The nanobody studied here covers a helical face of its target, a bacterial surface antigen domain-containing protein, and reaches across to a neighboring loop. The helix offers a mixture of amide, aromatic and charged side chains, while the loop presents backbone groups for hydrogen bonding.

The target sequence: MMNDYDRKQQENAVFFALNNLKTGQLTRWYNGNTGARGTVKVSMSYPQGSGYCRVLMSQIYYNNKKRDFSETACINSIDNTWRFVR

The starting nanobody: QVQLQESGGGLVQAGGSLRLSCAASERISSLYAVGWFRQAPGREREFLAQINLDLGSTYYAESVKDRTTISRDNAKNTVYLEMNNLNADDTGIYFCAAIGKSRRYARGIWRYWGQGTQVTVSS

Residues are numbered sequentially along each chain, not by an antibody convention. Every structure, and every gain, loss or tie, is estimated by computation rather than measured.

At the start, the binder's CDR2 loop and Tyr32 of CDR1 lie along the helix around the target's Asn12. Framework residue Phe47 rests on the target's Phe16 and Asn20, and CDR3 runs from the helix to the target's Asn80 and Trp82. Each design is compared with the reference, the best design so far, which is initially the starting nanobody.

What happens when the binder's Leu55, in CDR2, becomes Ile? The modelled interface improves. Both side chains lie against the target's Tyr5, Lys8 and Gln9, so the differences appear nearby. The binder's Ser57 gains hydrogen bonds to the target's Gln9 and Asn12, and Tyr59 gains one to the Asn12 backbone, while Asp54 gives up its packing and salt bridge with Lys8. Isoleucine branches closer to the backbone than leucine, which may seat the loop better for these bonds. This design becomes the reference.

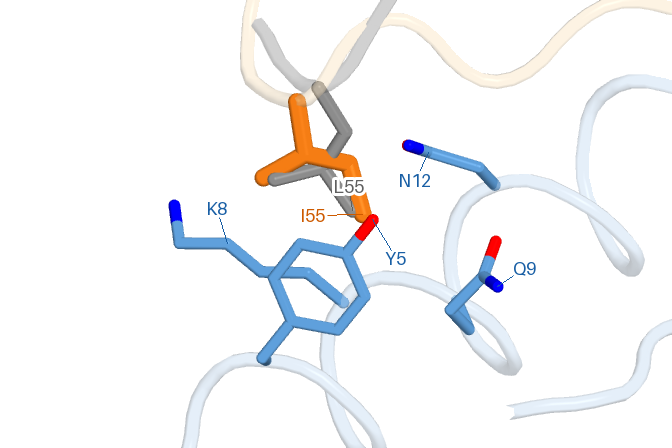
Leu55 to Ile beside the target's Tyr5, Lys8, Gln9 and Asn12, with the old side chain in gray, the new one in orange and the target in blue. Throughout, dashed lines are the polar contacts of just the one model drawn; the text follows the consensus of the predictions, so the two can differ.

How does Ser102 to Arg, in CDR3, fare? The prediction is essentially unchanged. Serine has no lasting contact with the target, whereas the longer arginine hydrogen-bonds to the target's Thr81 and the backbone of Asp79. Such bonds may do little more than replace bonds to water. The reference keeps Ser102.

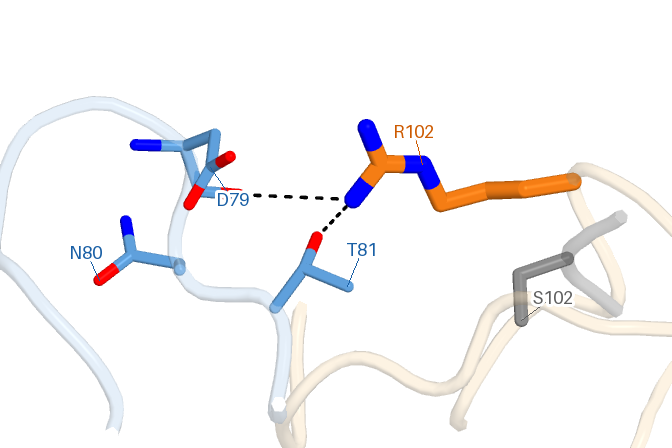
Ser102 to Arg near the target's Asp79, Asn80 and Thr81.

What comes of combining Asp54 to Glu, Ser57 to Thr and Tyr59 to Val in CDR2? The result is a large predicted loss. Glu54 lacks aspartate's hydrogen bond to the target's Asn12 and brings its negative charge near the target's Glu11. Thr57 contacts Gln9 but no longer bonds to Asn12. Val59 still touches Phe16 but cannot make tyrosine's hydrogen bonds to the backbone of Asn12 and Ala13. The binder's Tyr32 also loses its contacts. No single change can be blamed, and none is kept.

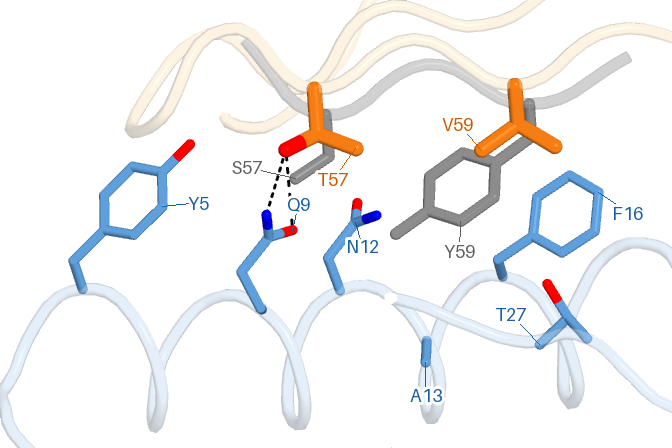
Tyr59 to Val and Ser57 to Thr, with the target's Tyr5, Gln9, Asn12, Ala13, Phe16 and Thr27.

What does Tyr32 to Val do in CDR1? The modelled interface deteriorates. Tyrosine hydrogen-bonds to the target's Asn12 and lies against both Asn12 and Phe15, while valine keeps no stable contact. It is probably too short to reach the helix, and it has no hydroxyl to offer. Tyr32 stays.

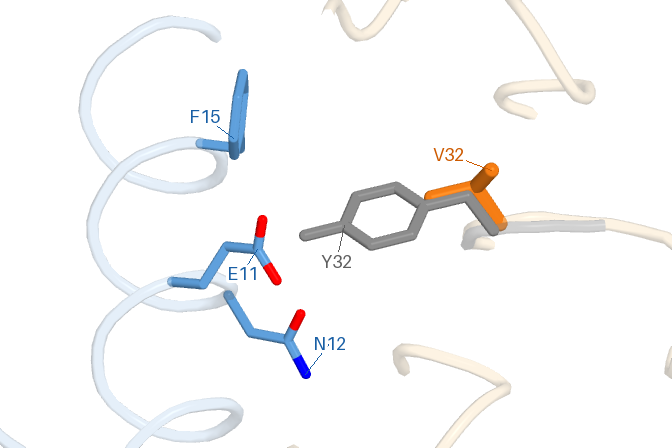
Tyr32 to Val beside the target's Glu11, Asn12 and Phe15.

Suppose Asp54 to Ser and Ser57 to Val, in CDR2, accompany Ile99 to Thr in CDR3? A severe predicted loss follows. In the reference, Asp54 and Ser57 both hydrogen-bond to the target's Asn12, and Ile99 only grazes Asn19. The variant cannot be placed reliably on the target, so its contacts are unknown. Weaker bonding to Asn12 is a plausible but unconfirmed cause, and the reference stands.

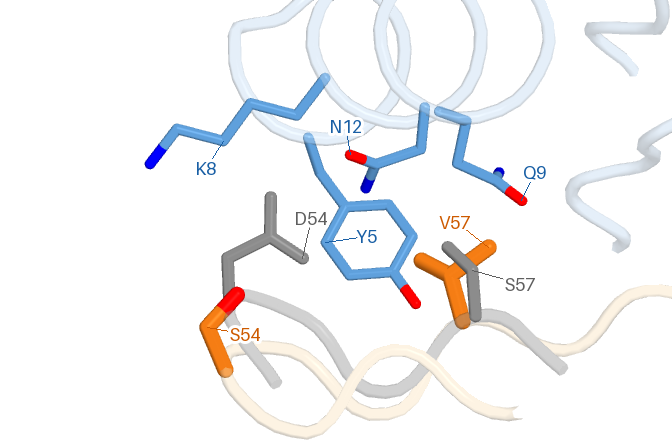
Ser57 to Val and Asp54 to Ser, with the target's Tyr5, Lys8, Gln9 and Asn12.

What about Ser57 to Asn in CDR2, with Ser102 to Arg and Ile109 to Thr in CDR3? Together they bring a predicted gain. Asn57 keeps the hydrogen bond to the target's Asn12 but drops the one to Gln9, and Arg102 bonds to Thr81. Thr109 preserves isoleucine's backbone pairing with Asn80, packs against Ile75 instead of Asn80, and adds a hydrogen bond to Asn19. Threonine, with a methyl and a hydroxyl, seems suited to this partly polar spot. Arg102 was neutral alone, which points toward the other changes without isolating either. All three enter the new reference.

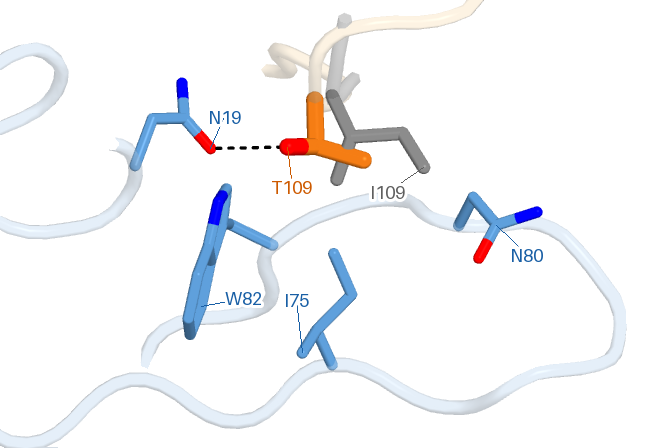
Ile109 to Thr among the target's Asn19, Ile75, Asn80 and Trp82.

Where does Asn57 to Ala lead? It leads to a predicted loss. Alanine cannot make the side-chain hydrogen bond to the target's Asn12 and merely brushes Gln9. The binder's Tyr59 also loses its bond to the Asn12 backbone. A polar group that reaches Asn12 appears useful here, although this does not rank asparagine against the earlier serine. Asn57 is retained.

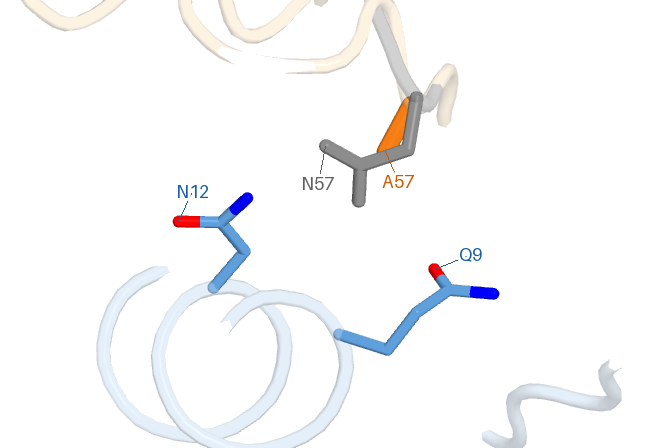
Asn57 to Ala next to the target's Gln9 and Asn12.

How do Ile55 to Phe and Tyr59 to Lys, in CDR2, fare with Arg111 to Lys in CDR3? The modelled interface deteriorates sharply. The changes put a bulky ring where isoleucine fits against the target's Tyr5, Lys8 and Gln9, and a flexible, charged chain where tyrosine covers Ala13 and Phe16. Arg111 had only a marginal contact with Asn80. No dependable binding arrangement emerges, so contacts cannot identify the cause. The changes are discarded.

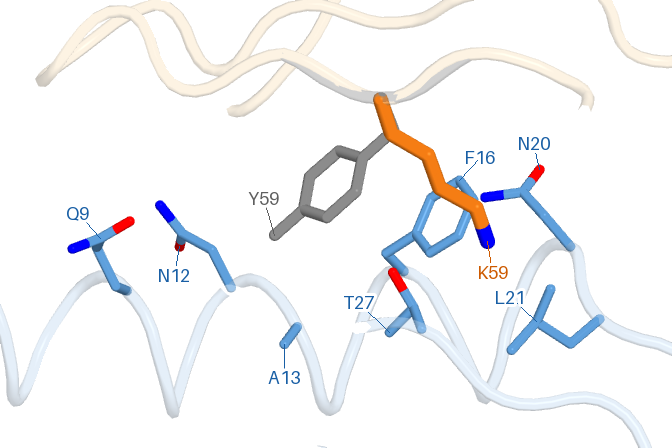
Tyr59 to Lys, with the variant laid onto the earlier design's pose, near the target's Gln9, Asn12, Ala13, Phe16 and Asn20.

What is the effect of Tyr59 to Thr by itself? The predicted loss is large. Threonine still touches the target's Phe16, but loses the packing on Ala13 and the hydrogen bonds to the helix backbone. The binder's Tyr32 and Asp54 also lose their bonds to Asn12. New contacts, including a salt bridge from Asp54 to the target's Lys8, do not compensate. A hydroxyl alone seems insufficient without the ring that carries it out to the helix. Tyr59 remains.

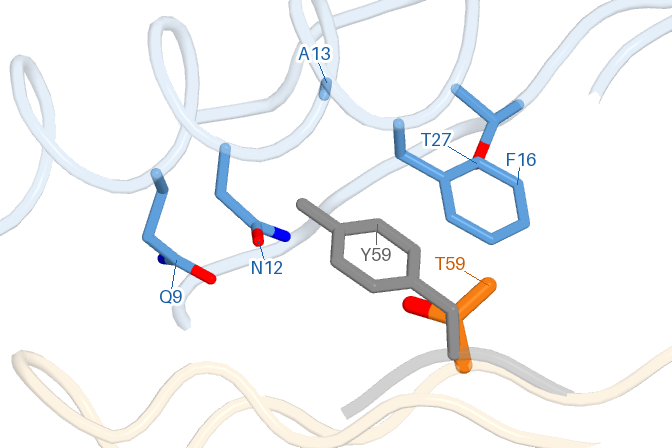
Tyr59 to Thr, with the target's Gln9, Asn12, Ala13, Phe16 and Thr27.

What if Asp54 to Lys, in CDR2, joins Thr109 to Gly and Arg111 to Ile in CDR3? The modelled interface deteriorates greatly. Lys54 reverses the charge and finds no consistent partner, and the binder's Asn52 also loses hold of the target's Asn12. Gly109 keeps the backbone pairing with Asn80 but has no side chain for Asn19 or Ile75. Ile111 packs against Asn80 more than arginine did. Since contacts disappear in both loops, the loss cannot be assigned to either, and the reference is unchanged.

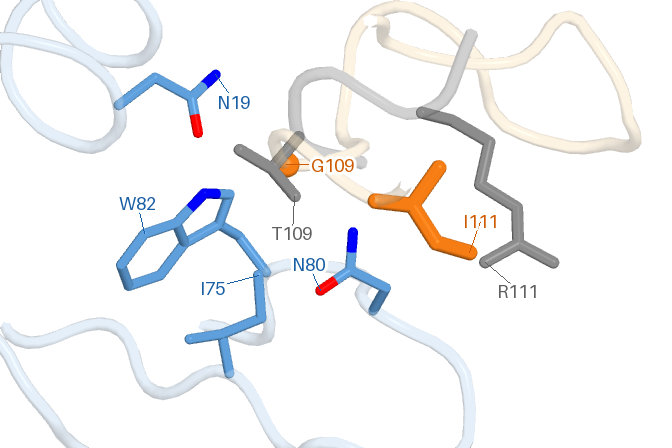
Thr109 to Gly and Arg111 to Ile, with the target's Asn19, Ile75, Asn80 and Trp82.

How does the design respond to Ile55 to Asp? It suffers a heavy predicted loss. Isoleucine's packing against the target's Tyr5, Lys8 and Gln9 gives way to faint contact with Lys8 and Asn12. The binder's Asp54 regains its salt bridge to Lys8, but Asn52 loses its contacts with Asn12, and Tyr32 stops packing there. This patch likely wants a nonpolar partner despite the nearby positive charge, since lysine and glutamine have hydrocarbon stems. Ile55 is kept.

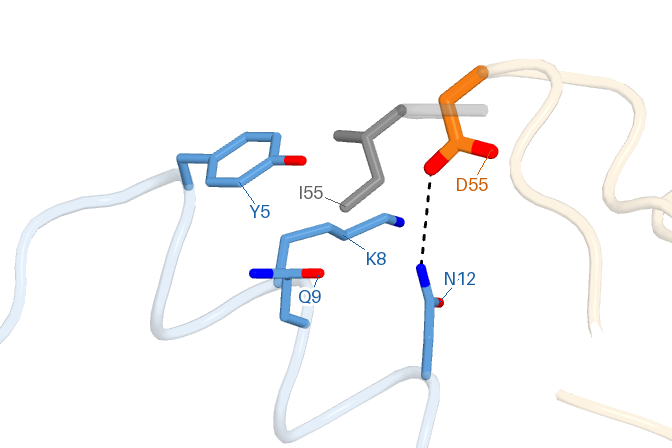
Ile55 to Asp beside the target's Tyr5, Lys8, Gln9 and Asn12.

What follows from Tyr32 to Leu in CDR1, with Gln50 to Asn and Asp54 to Ser in CDR2? Predicted binding falls steeply. In the reference, Tyr32 and Asp54 hydrogen-bond to the target's Asn12, and Gln50 to Asn20. Leucine has no polar group, and the other replacements are shorter than the originals, so these bonds may all suffer. The variant's position on the target is too uncertain to check this, and it is set aside.

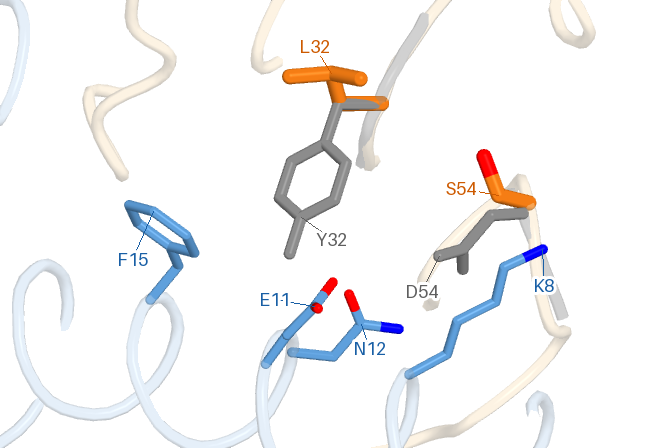
Tyr32 to Leu and Asp54 to Ser, with the variant laid onto the earlier design's pose, near the target's Lys8, Glu11, Asn12 and Phe15.

What does Arg107 to Lys do in CDR3? The modelled interface holds level. Both residues lie against the target's Phe15 and pair through their backbone with Trp82. Lysine adds a salt bridge to Glu11, with no evident benefit. Either long side chain seems able to cover the aromatic ring, and the reference keeps arginine.

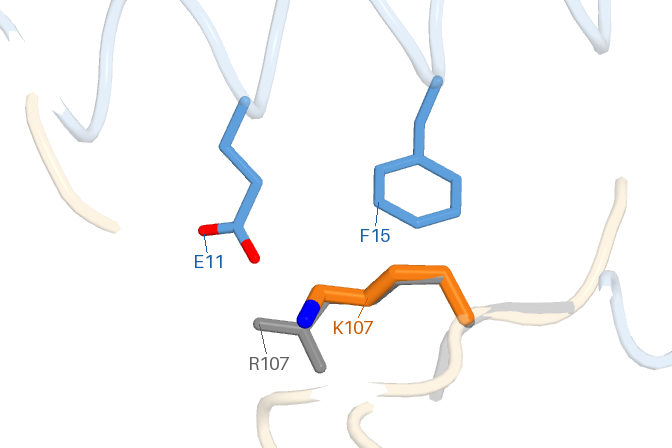
Arg107 to Lys beside the target's Glu11 and Phe15.

How do Tyr32 to Phe, Asn52 to Gly and Tyr59 to Phe work together? They produce a large predicted loss. Both phenylalanines still pack against the helix, Phe32 on the target's Asn12 and Phe15, and Phe59 on Asn12, Ala13 and Phe16. Neither can make tyrosine's hydrogen bonds, however, and Gly52 loses asparagine's bond and packing with Asn12. Extra packing elsewhere apparently cannot replace these polar contacts, though the share of each change is unknown. None is carried forward.

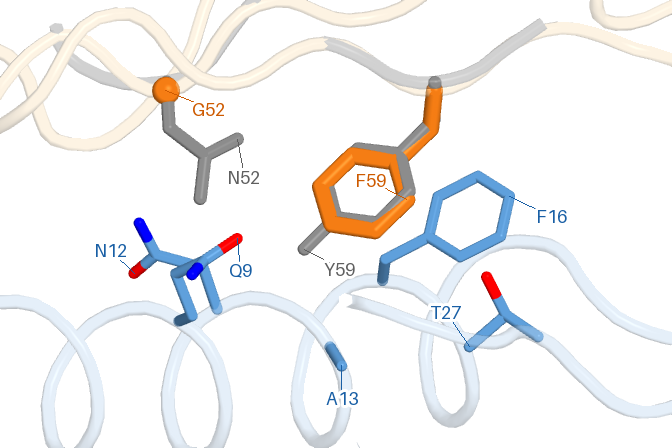
Tyr59 to Phe and Asn52 to Gly, with the target's Gln9, Asn12, Ala13, Phe16 and Thr27.

What results from Tyr32 to Phe, Ile55 to Val and Tyr59 to Ser? The modelled interface deteriorates badly. Phe32 packs against the helix without bonding to the target's Asn12, and the smaller Val55 touches Tyr5 and Lys8 but misses Gln9. Ser59 retains only the contact with Phe16, and the binder's Asn52 loses its bond to Asn12. The pattern resembles that of Tyr59 to Thr, but the other changes may contribute. The reference stays.

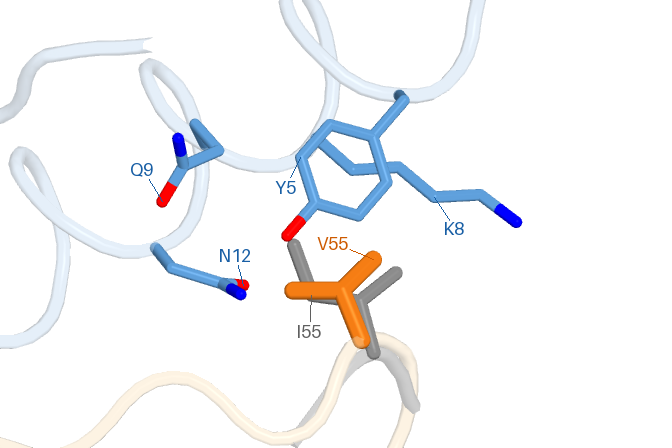
Ile55 to Val beside the target's Tyr5, Lys8, Gln9 and Asn12.

What happens with Arg102 to Trp in CDR3? There is no appreciable predicted gain or loss. Arginine's hydrogen bond to the target's Thr81 gives way to a glancing contact. Together with the earlier tie between serine and arginine, this suggests that the position contributes little. Arg102 stays.

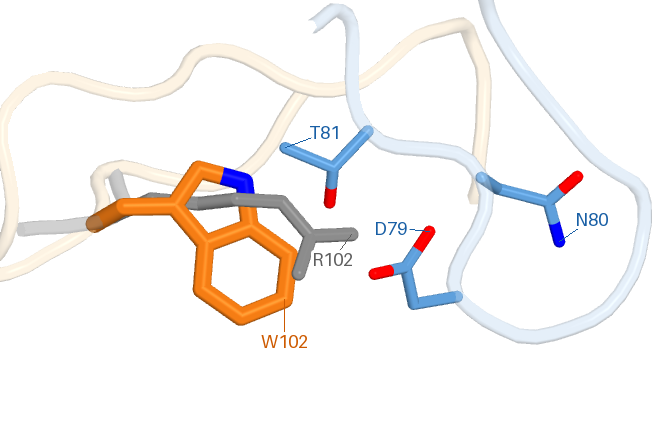
Arg102 to Trp near the target's Asp79, Asn80 and Thr81.

The best design overall carries Leu55 to Ile, Ser57 to Asn, Ser102 to Arg and Ile109 to Thr. It shows a large predicted gain over the starting nanobody, and its interface is modelled with confidence.

Its sequence: QVQLQESGGGLVQAGGSLRLSCAASERISSLYAVGWFRQAPGREREFLAQINLDIGNTYYAESVKDRTTISRDNAKNTVYLEMNNLNADDTGIYFCAAIGKRRRYARGTWRYWGQGTQVTVSS

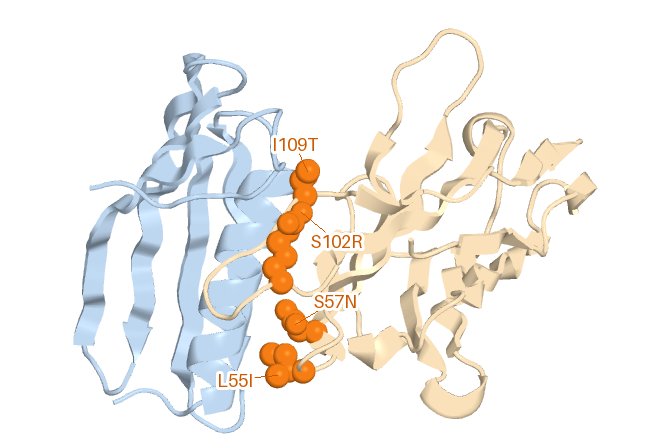
The whole final complex, with the target in pale blue, the binder in pale orange and the side chains that differ from the start as orange spheres.

The predictions favor a binder that surrounds the target's Asn12 with hydrogen-bonding partners, here Tyr32, Asn52, Asp54, Asn57 and Tyr59. Single changes support tyrosine at positions 32 and 59, a polar side chain at 57, and nonpolar isoleucine at 55 against the target's Tyr5, Lys8 and Gln9. The evidence for Asn52 and Asp54 comes from combined changes. Further along the helix, the binder's Phe47, Gln50 and Trp110 meet Phe16 and Asn20, though none is tested alone. In CDR3, the models retain backbone pairing with the target's Asn80 and Trp82, with arginine or lysine at 107 covering Phe15 and threonine at 109 reaching Asn19 and Ile75. Position 102 tolerates very different side chains. The predictions disfavor shortening either tyrosine, putting an acid at 55, and giving up hydrogen bonds to Asn12 in exchange for extra packing or a salt bridge.